Mutations in a minibinder against Cys-tRNA(Pro)/Cys-tRNA(Cys) deacylase

The target is a bacterial Cys-tRNA(Pro)/Cys-tRNA(Cys) deacylase.

Target sequence: MEFKNNVTRLLNSKKIPYRIHTYDYDAGIHSATEVAEAIGLPPAQVFKTLVVLADQPNHKPMLVVVPGPETLDLKALARAVGIKRARMASHDQAEALTGLQTGGISPLALINRGFSVYLDHRALAFETIAVSAGQRGANVELPVQALIKLVGARVIRL

Starting binder sequence: MARDASPAERRRVRRALLGLLRAFGNPSSFIRAQLEWFRRHGPDPEMAALYLEVLDEIERERRQ

Predicted structure:
């Protein structure tokens, strides 16, 4: 059965090749490593999207896209972005900012919604990477360069 | 419009929104715009509606 949503509609409209990988979120497959195993990709090729806030007023919230196994170094992020201090949004804060459930947050679902997007440079080791398709239980694998262009990502070294 | 939520869930949502309002310095404009859009177009409109309802409560309290 073919998976369709607003993200796949966008990718089709831009004629970007992609693969959808579904997994059973309700069966407890939640971590990026578990998802990578379920969809048959290396864990380093499955990226998670973190919602990060600058510790200063009126700064745009950030979407930071990193390999699933990695822990985000907030000090390295703050230096790379050029801000004083960064902090992680809580799960509830991420939902409030994005309207998406944790595990389903995707930069592809948030284009032009007021986020700055940063991509970990390790994505460049692959022709394609997988990110959430904008809902739990589905990842989309697409060319890294197409992702960067489509979401306006700034590639950063973390 | 909002889904039925337990008192504990509503308190958790309220805490998250208060934290965001302090972080942005603007009581609602960005957060409300996002939630209104996702209520109409997002995959979980009931979640967005709950957050909007709690945001409305917070803002009513601030005007008093």
């Amino acid at each position: 059965m073919e998976f369709k949503n607003n993200v796949t509609r966008l990718l089709n409209s831009k004629k970007i090749p992609y693969r959808i990988h579904t997994y059973d979120y309700d069966a407890g497959i939640h971590s990026a490593t578990e998802v990578a195993e379920a969809i048959g990709l290396p864990p380093a090729q499955v990226f998670k999207t973190l919602v990060v806030l600058a510790d200063q007023p009126n700064h745009k919230p950030m979407l930071v896209v990193v390999p699933g196994p990695e822990t985000l170094d907030l000090k390295a992020l703050a230096r790379a972005v050029g801000i004083k201090r960064a902090r992680m949004a809580s799960h509830d804060q991420a939902e409030a900012l994005t309207g998406l459930q944790t595990g389903g947050i995707s930069p592809l679902a948030l284009i032009n919604r007021g986020f700055s997007v940063y991509l970990d440079h390790r994505a460049l080791a692959f022709e394609t990477i997988a990110v959430s398709a904008g809902q739990r239980g589905a990842n989309v694998e697409l060319p890294v360069q197409a992702l960067i262009k489509l979401v306006g990502a700034r590639v950063i070294r973390l | 419009m909002a889904r039925d939520a337990s008192p504990a869930e509503r308190r958790r949502v309220r805490r998250a929104l208060l934290g965001l309002l302090r972080a942005f310095g603007n009581p609602s404009s960005f957060i409300r715009a996002q939630l209104e859009w996702f209520r109409r177009h997002g995959p979980d409109p009931e979640m967005a509606a709950l957050y909007l309802e709690v945001l409305d409560e917070i803002e009513r309290e601030r005007r008093q």

All structures and effects on binding described here are computed rather than measured, and they may be mistaken.

1. L20Y and Q34E are made in the starting binder, and predicted affinity decreases sharply. Originally, L20 in helix 1 rests against target Q93 and L97, while Q34 in helix 2 hydrogen-bonds to target R113 and the backbone of L97 and R113. The mutant cannot be placed reliably on the target. Tyrosine may be too bulky, and glutamate cannot donate hydrogen bonds as glutamine does, but the effects are not separated. The starting binder remains the working design.

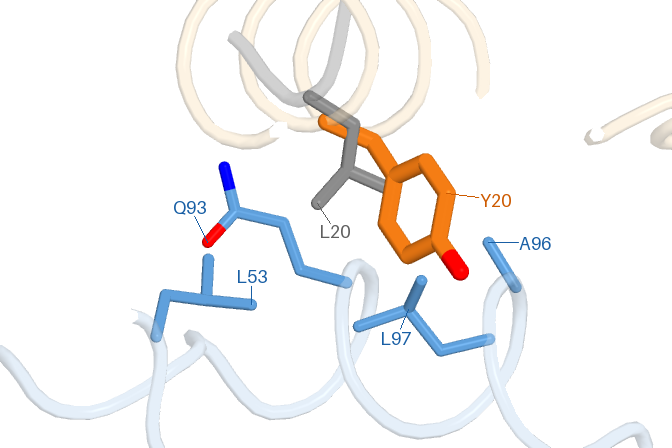
L20Y, overlaid on the earlier pose, with the old side chain in gray, the new one in orange and target L53, Q93, A96 and L97 in blue. Throughout, dashed lines are the polar contacts of just the one model drawn; the text counts only contacts that most of the models share.

2. With D4N, L18E and Y51R, predicted binding is greatly improved. Binder positions 4, in a loop, and 18, in helix 1, have no consistent contact before or after. In helix 3, Y51 hydrogen-bonds to target D92 and E95 and touches A96; R51 keeps only the A96 contact, and binder L35 and M47 also lose contacts. These losses do not explain the gain. Arginine may suit the nearby acidic residues, though this design does not isolate it. All three mutations enter the working design.

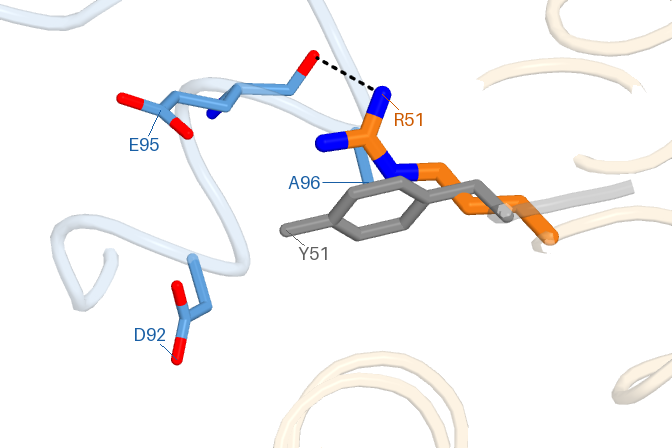
Y51R with target D92, E95 and A96.

3. The combination of R12A, F30W and W37V is predicted to destabilize the complex severely. In the working design, R12 in helix 1 grazes target D92, and F30 and W37 in helix 2 lie against target P61 and R113, respectively. No dependable binding mode emerges for the mutant, so the lost charge, the larger ring at 30 and the smaller side chain at 37 are all possible causes. None is kept.

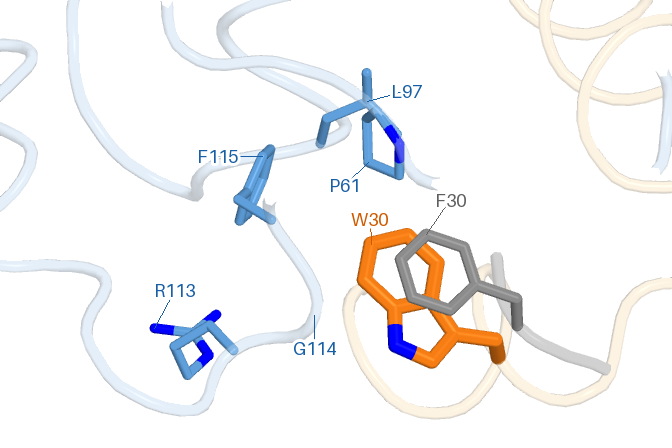
F30W beside target P61, L97, R113, G114 and F115.

4. G19H has a strongly negative predicted effect. Binder G19, in helix 1, only brushes target R87 and Q93, and with histidine there the binder's placement becomes uncertain. Helix 1 probably passes too close to the target to accommodate a ring at this position. Glycine stays.

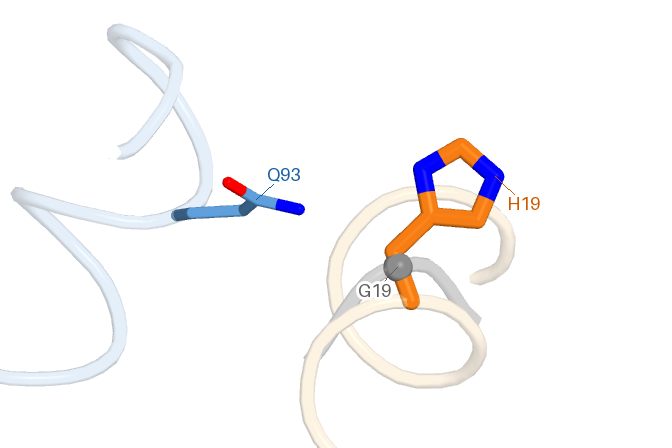
G19H and target Q93.

5. F38N changes helix 2, and predicted affinity increases. F38 lies across target L97, T98 and G99. N38 still touches G99 and adds hydrogen bonds to target R113 and the backbone of A96, although binder Q34 loses its bond to the target L97 backbone. A target helix ends here, and such ends expose backbone carbonyls, so a small amide plausibly satisfies polar groups that a phenyl ring can only cover. N38 joins the working design.

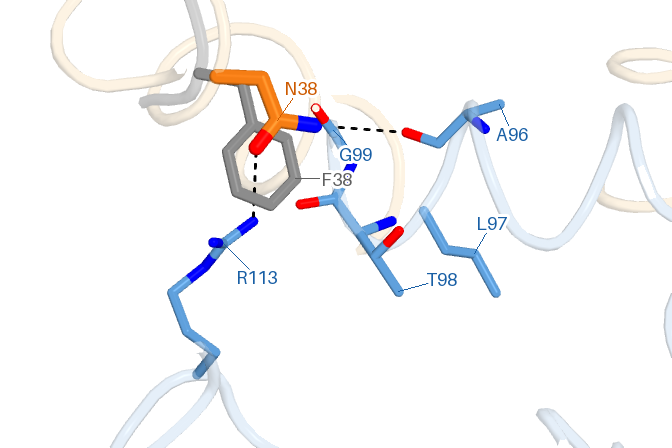
F38N among target A96, L97, T98, G99 and R113.

6. G19Y, F24I and F30G together greatly reduce predicted binding. Beforehand, G19 sits just within reach of target Q93, F24 in helix 1 covers target L53, P61 and L97, and F30 meets target P61 and G114. The mutant has no trustworthy docked structure. Crowding at 19 would agree with design 4, but removing both phenyl rings from a hydrophobic patch could also be costly. The working design is unchanged.

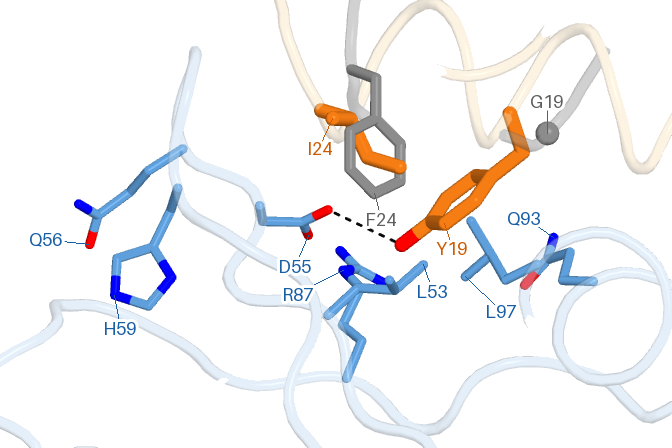
F24I and G19Y with target residues including L53, R87, Q93 and L97.

7. When N38L is paired with R51Y, predicted affinity decreases steeply. L38 touches target T98 and G99 but cannot make asparagine's hydrogen bonds to A96 and R113. Y51 bonds to the target D92 backbone and keeps A96, giving up the E95 contact that R51 now makes. Binder Q34 also loses a hydrogen bond to target R113. Both mutations undo chemistry introduced in designs 2 and 5, and either could be responsible. N38 and R51 stay.

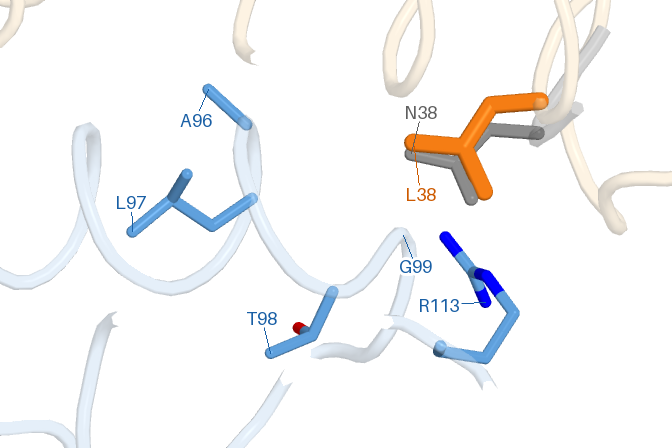
N38L with target A96, L97, T98, G99 and R113.

8. A16E, A23E and F24Y, all in helix 1, are predicted to destabilize the complex greatly. E16 keeps alanine's contacts with target D92 and Q93 and reaches A96, but brings a negative charge close to D92. Position 23 stays peripheral, shifting from target L53 and P57 toward D55 and R87. Y24 holds target L53 and meets R87 while losing P61 and L97. Charge repulsion and poorer hydrophobic coverage are both plausible causes, and the mutations are dropped.

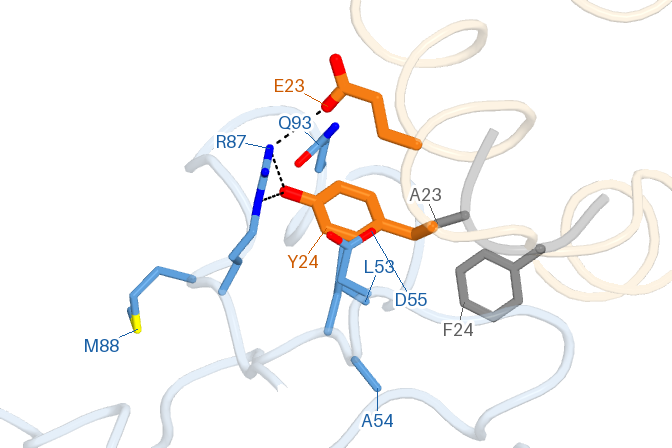
F24Y and A23E near target L53, D55, R87 and Q93, with the old binder overlaid on the new pose.

9. With R51Q alone, predicted binding is reduced. R51 lies along target E95 and A96, whereas the shorter, neutral glutamine reaches only A96. This single mutation suggests that arginine's reach toward E95, its positive charge, or both are useful, even without a modelled salt bridge. The working design retains R51.

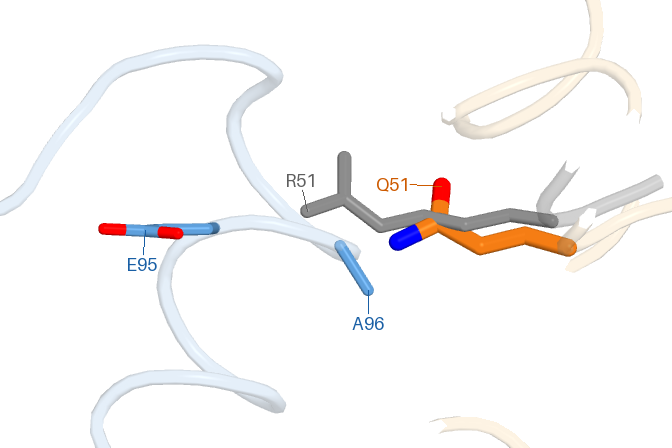
R51Q next to target E95 and A96.

10. The predicted effect of A16L, F24M and P43R is strongly negative. L16 meets target D92 and Q93 just as alanine does. M24 keeps target L53 and P61 but loses L97, and binder loop residue 43 moves from target L100 to Q101. Binder A23 and F30 gain hydrophobic contacts, while N38 slips off target G99. This mixed picture identifies no single cause, and nothing is carried forward.

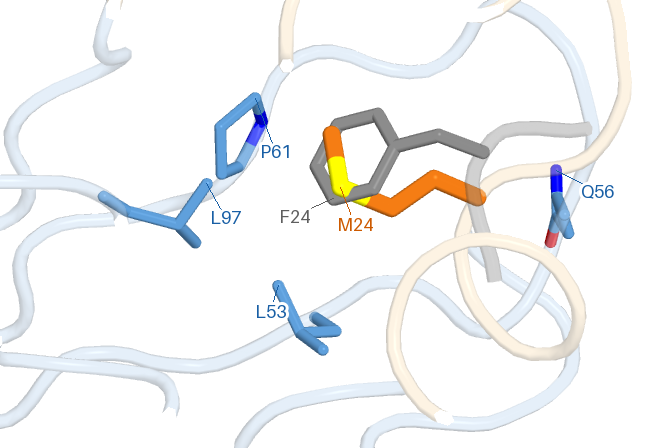
F24M with target L53, Q56, P61 and L97.

11. F30W comes with P43K in this design, and predicted affinity decreases by a large margin. W30 preserves phenylalanine's contacts with target P61 and G114 and adds L97. K43 stays against target L100 and forms a backbone-to-backbone hydrogen bond with G99. The contacts do not account for the result. Tryptophan may fit awkwardly, or the binder loop may rely on proline's rigidity. Both mutations are discarded.

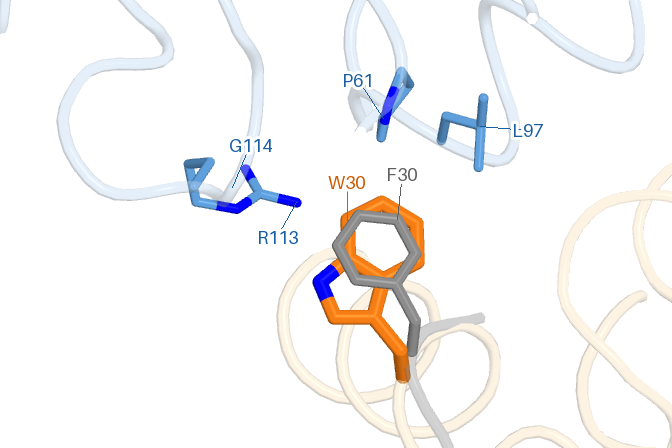
F30W alongside target P61, L97, R113 and G114.

12. Combining L20F with R51M greatly reduces predicted binding. In the working design, L20 contacts target Q93 and L97, and R51 contacts target E95 and A96; the mutant's position is too uncertain for comparison. Methionine removes the charge at 51, as glutamine does in design 9, and a ring at 20 may fit poorly, as suspected in design 1. L20 and R51 remain.

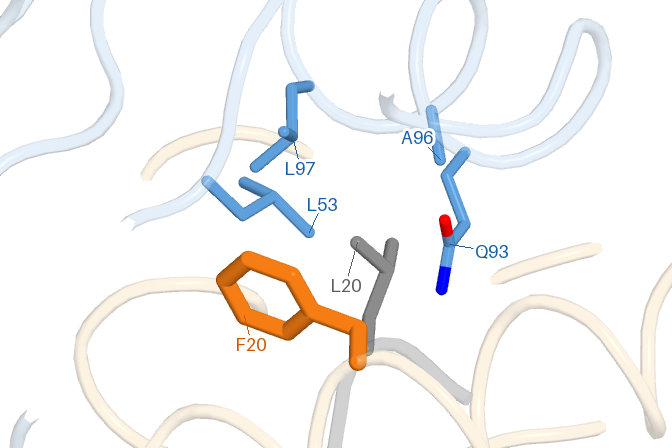
L20F among target L53, Q93, A96 and L97.

13. L20D, F24N and Q34R are predicted to destabilize the complex heavily. L20 and F24 ordinarily share target L97 and between them cover L53, P61 and Q93, while Q34 hydrogen-bonds to target R113. No reliable complex is obtained for the mutant. Small polar side chains probably serve the hydrophobic patch badly, and R34 could repel target R113, but their shares are unknown. The working design stands.

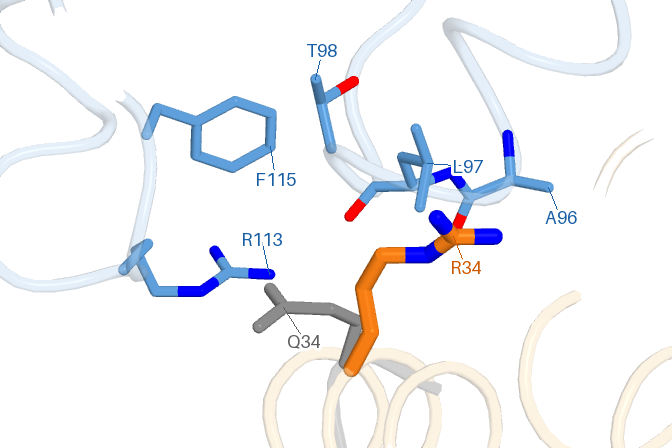
Q34R, superimposed on the earlier pose, with target A96, L97, T98, R113 and F115.

14. For F24L, F30Y and W37Y, the predicted effect is negative. L24 retains target P61 but no longer reaches L53 or L97. Y30 also keeps P61 and hydrogen-bonds to the backbone of target G114, and Y37 leans on target R113 as tryptophan does. Binder L20 and A23 pick up target L53. The reduced coverage at 24 may outweigh these gains, though the mutations are not tested separately. The set is not adopted.

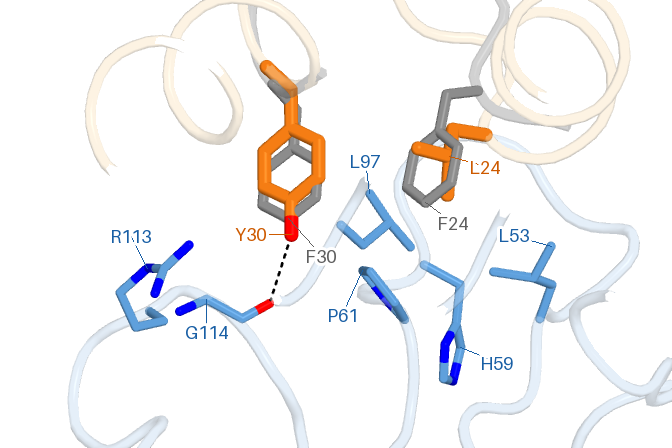
F24L and F30Y with target L53, H59, P61, L97, R113 and G114.

15. L20E is made on its own, and predicted affinity decreases drastically. Leucine sits against target Q93 and L97, whereas the glutamate mutant finds no well-defined position on the target. Burying a carboxylate beside a leucine would strip it of water without supplying a countercharge. This is the most direct evidence that position 20 needs a nonpolar side chain, and L20 is kept.

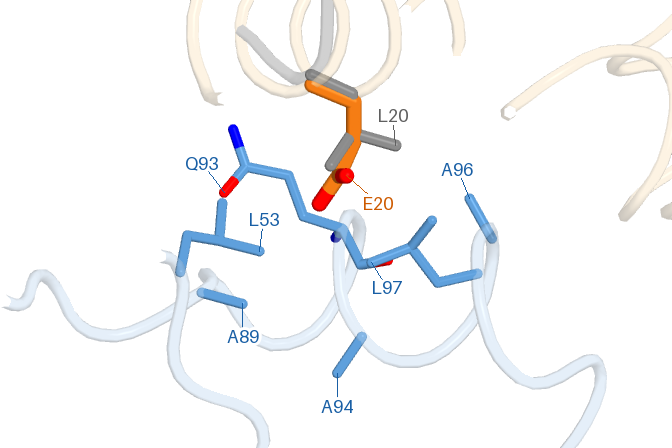
L20E, placed on the earlier pose, with target residues including L53, Q93, A96 and L97.

16. R51E leaves predicted binding greatly reduced. E51 touches target A96 but loses arginine's contact with E95. Elsewhere, binder Q34 exchanges a hydrogen bond to target R113 for one to the L97 backbone, and binder P43 leaves target L100. Alongside design 9, the order at 51 runs from positive arginine through neutral glutamine to negative glutamate, which suggests an electrostatic response to target E95 and perhaps D92. R51 stays.

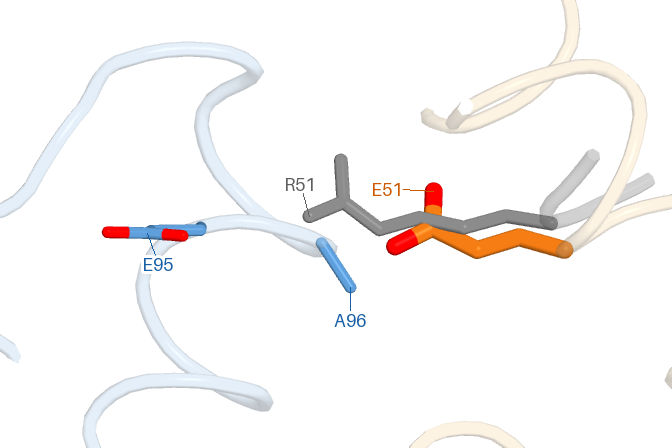
R51E beside target E95 and A96.

17. P27D and W37Y together are predicted to stabilize the complex. Binder loop position 27 has no persistent contact in either form, and Y37 takes over tryptophan's place against target R113. Helix 1 adjusts: the A16 backbone hydrogen-bonds to target Q93, L20 and A23 reach target L53, and F24 releases target L97. The same gains appear in design 14, so they cannot alone explain the outcome, and neither mutation can be credited separately. Both enter the working design.

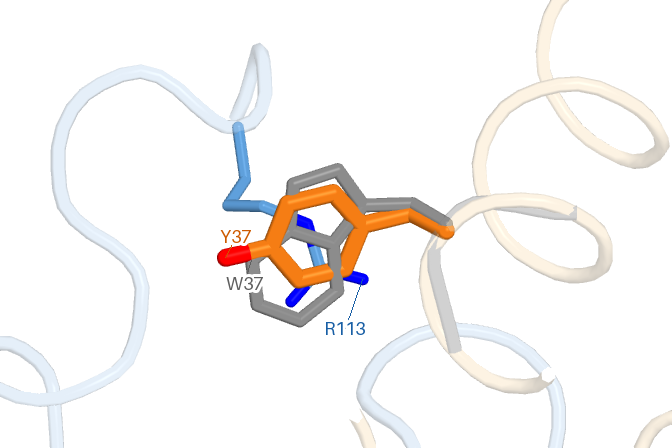
W37Y and target R113.

18. With D27Y, F30D and L35I, predicted affinity decreases sharply. Y27 gains a contact with target N58, but D30 loses phenylalanine's hold on target P61, L97 and G114. In helix 2, I35 only skims target A96, which leucine contacts more fully. Replacing a ring with a charge on the hydrophobic patch is a likely cause, although it is not isolated. None of these mutations is retained.

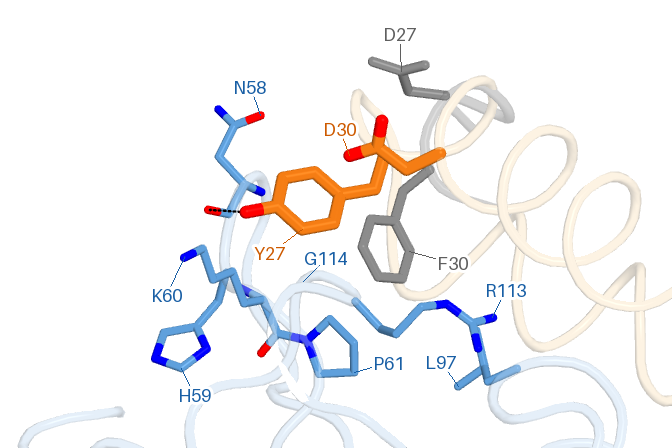
F30D and D27Y with target residues including N58, P61, L97 and G114.

The best design overall is design 17, which carries D4N, L18E, P27D, W37Y, F38N and Y51R. Its predicted binding is greatly improved over the start, and its interface is modelled with confidence.

Final binder sequence: MARNASPAERRRVRRALEGLLRAFGNDSSFIRAQLEYNRRHGPDPEMAALRLEVLDEIERERRQ

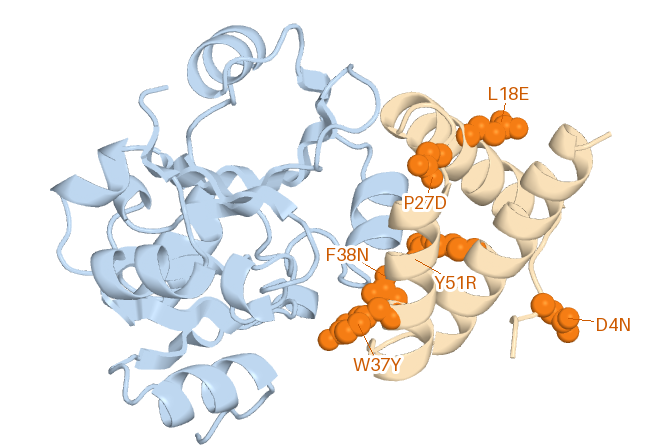
The whole final complex, with the target in pale blue, the binder in pale orange and the side chains that differ from the start as orange spheres.

The predictions favor a binder that covers target L53, P61 and L97 with closely fitting hydrophobic side chains: leucine at 20 and phenylalanine at 24 and 30. Every design that changes one of these has lower predicted affinity, although only L20E is tested alone. Small residues appear to suit the neighboring face of helix 1, with alanine at 16 and 23 and, most clearly, glycine at 19.

Beside that patch, the predictions favor neutral amides. Binder Q34 and N38 hydrogen-bond to target R113 and nearby target backbone, and asparagine at 38 is the only gain traced to a single mutation. They are flanked by L35 against target A96 and an aromatic residue at 37 against target R113. At 51, the preference is for a long, positive side chain lying along target E95 and A96.

The clearest things to avoid, by these predictions, are a negative charge at binder position 20 or 51 and a bulky residue at 19. Combined mutations also argue, less firmly, against acids at 16 or 30, aromatic rings at 20, tryptophan at 30, and smaller or more polar residues at 24. Added contacts alone are a poor guide to predicted affinity; side chains whose size, charge and polarity match the facing surface appear to matter more.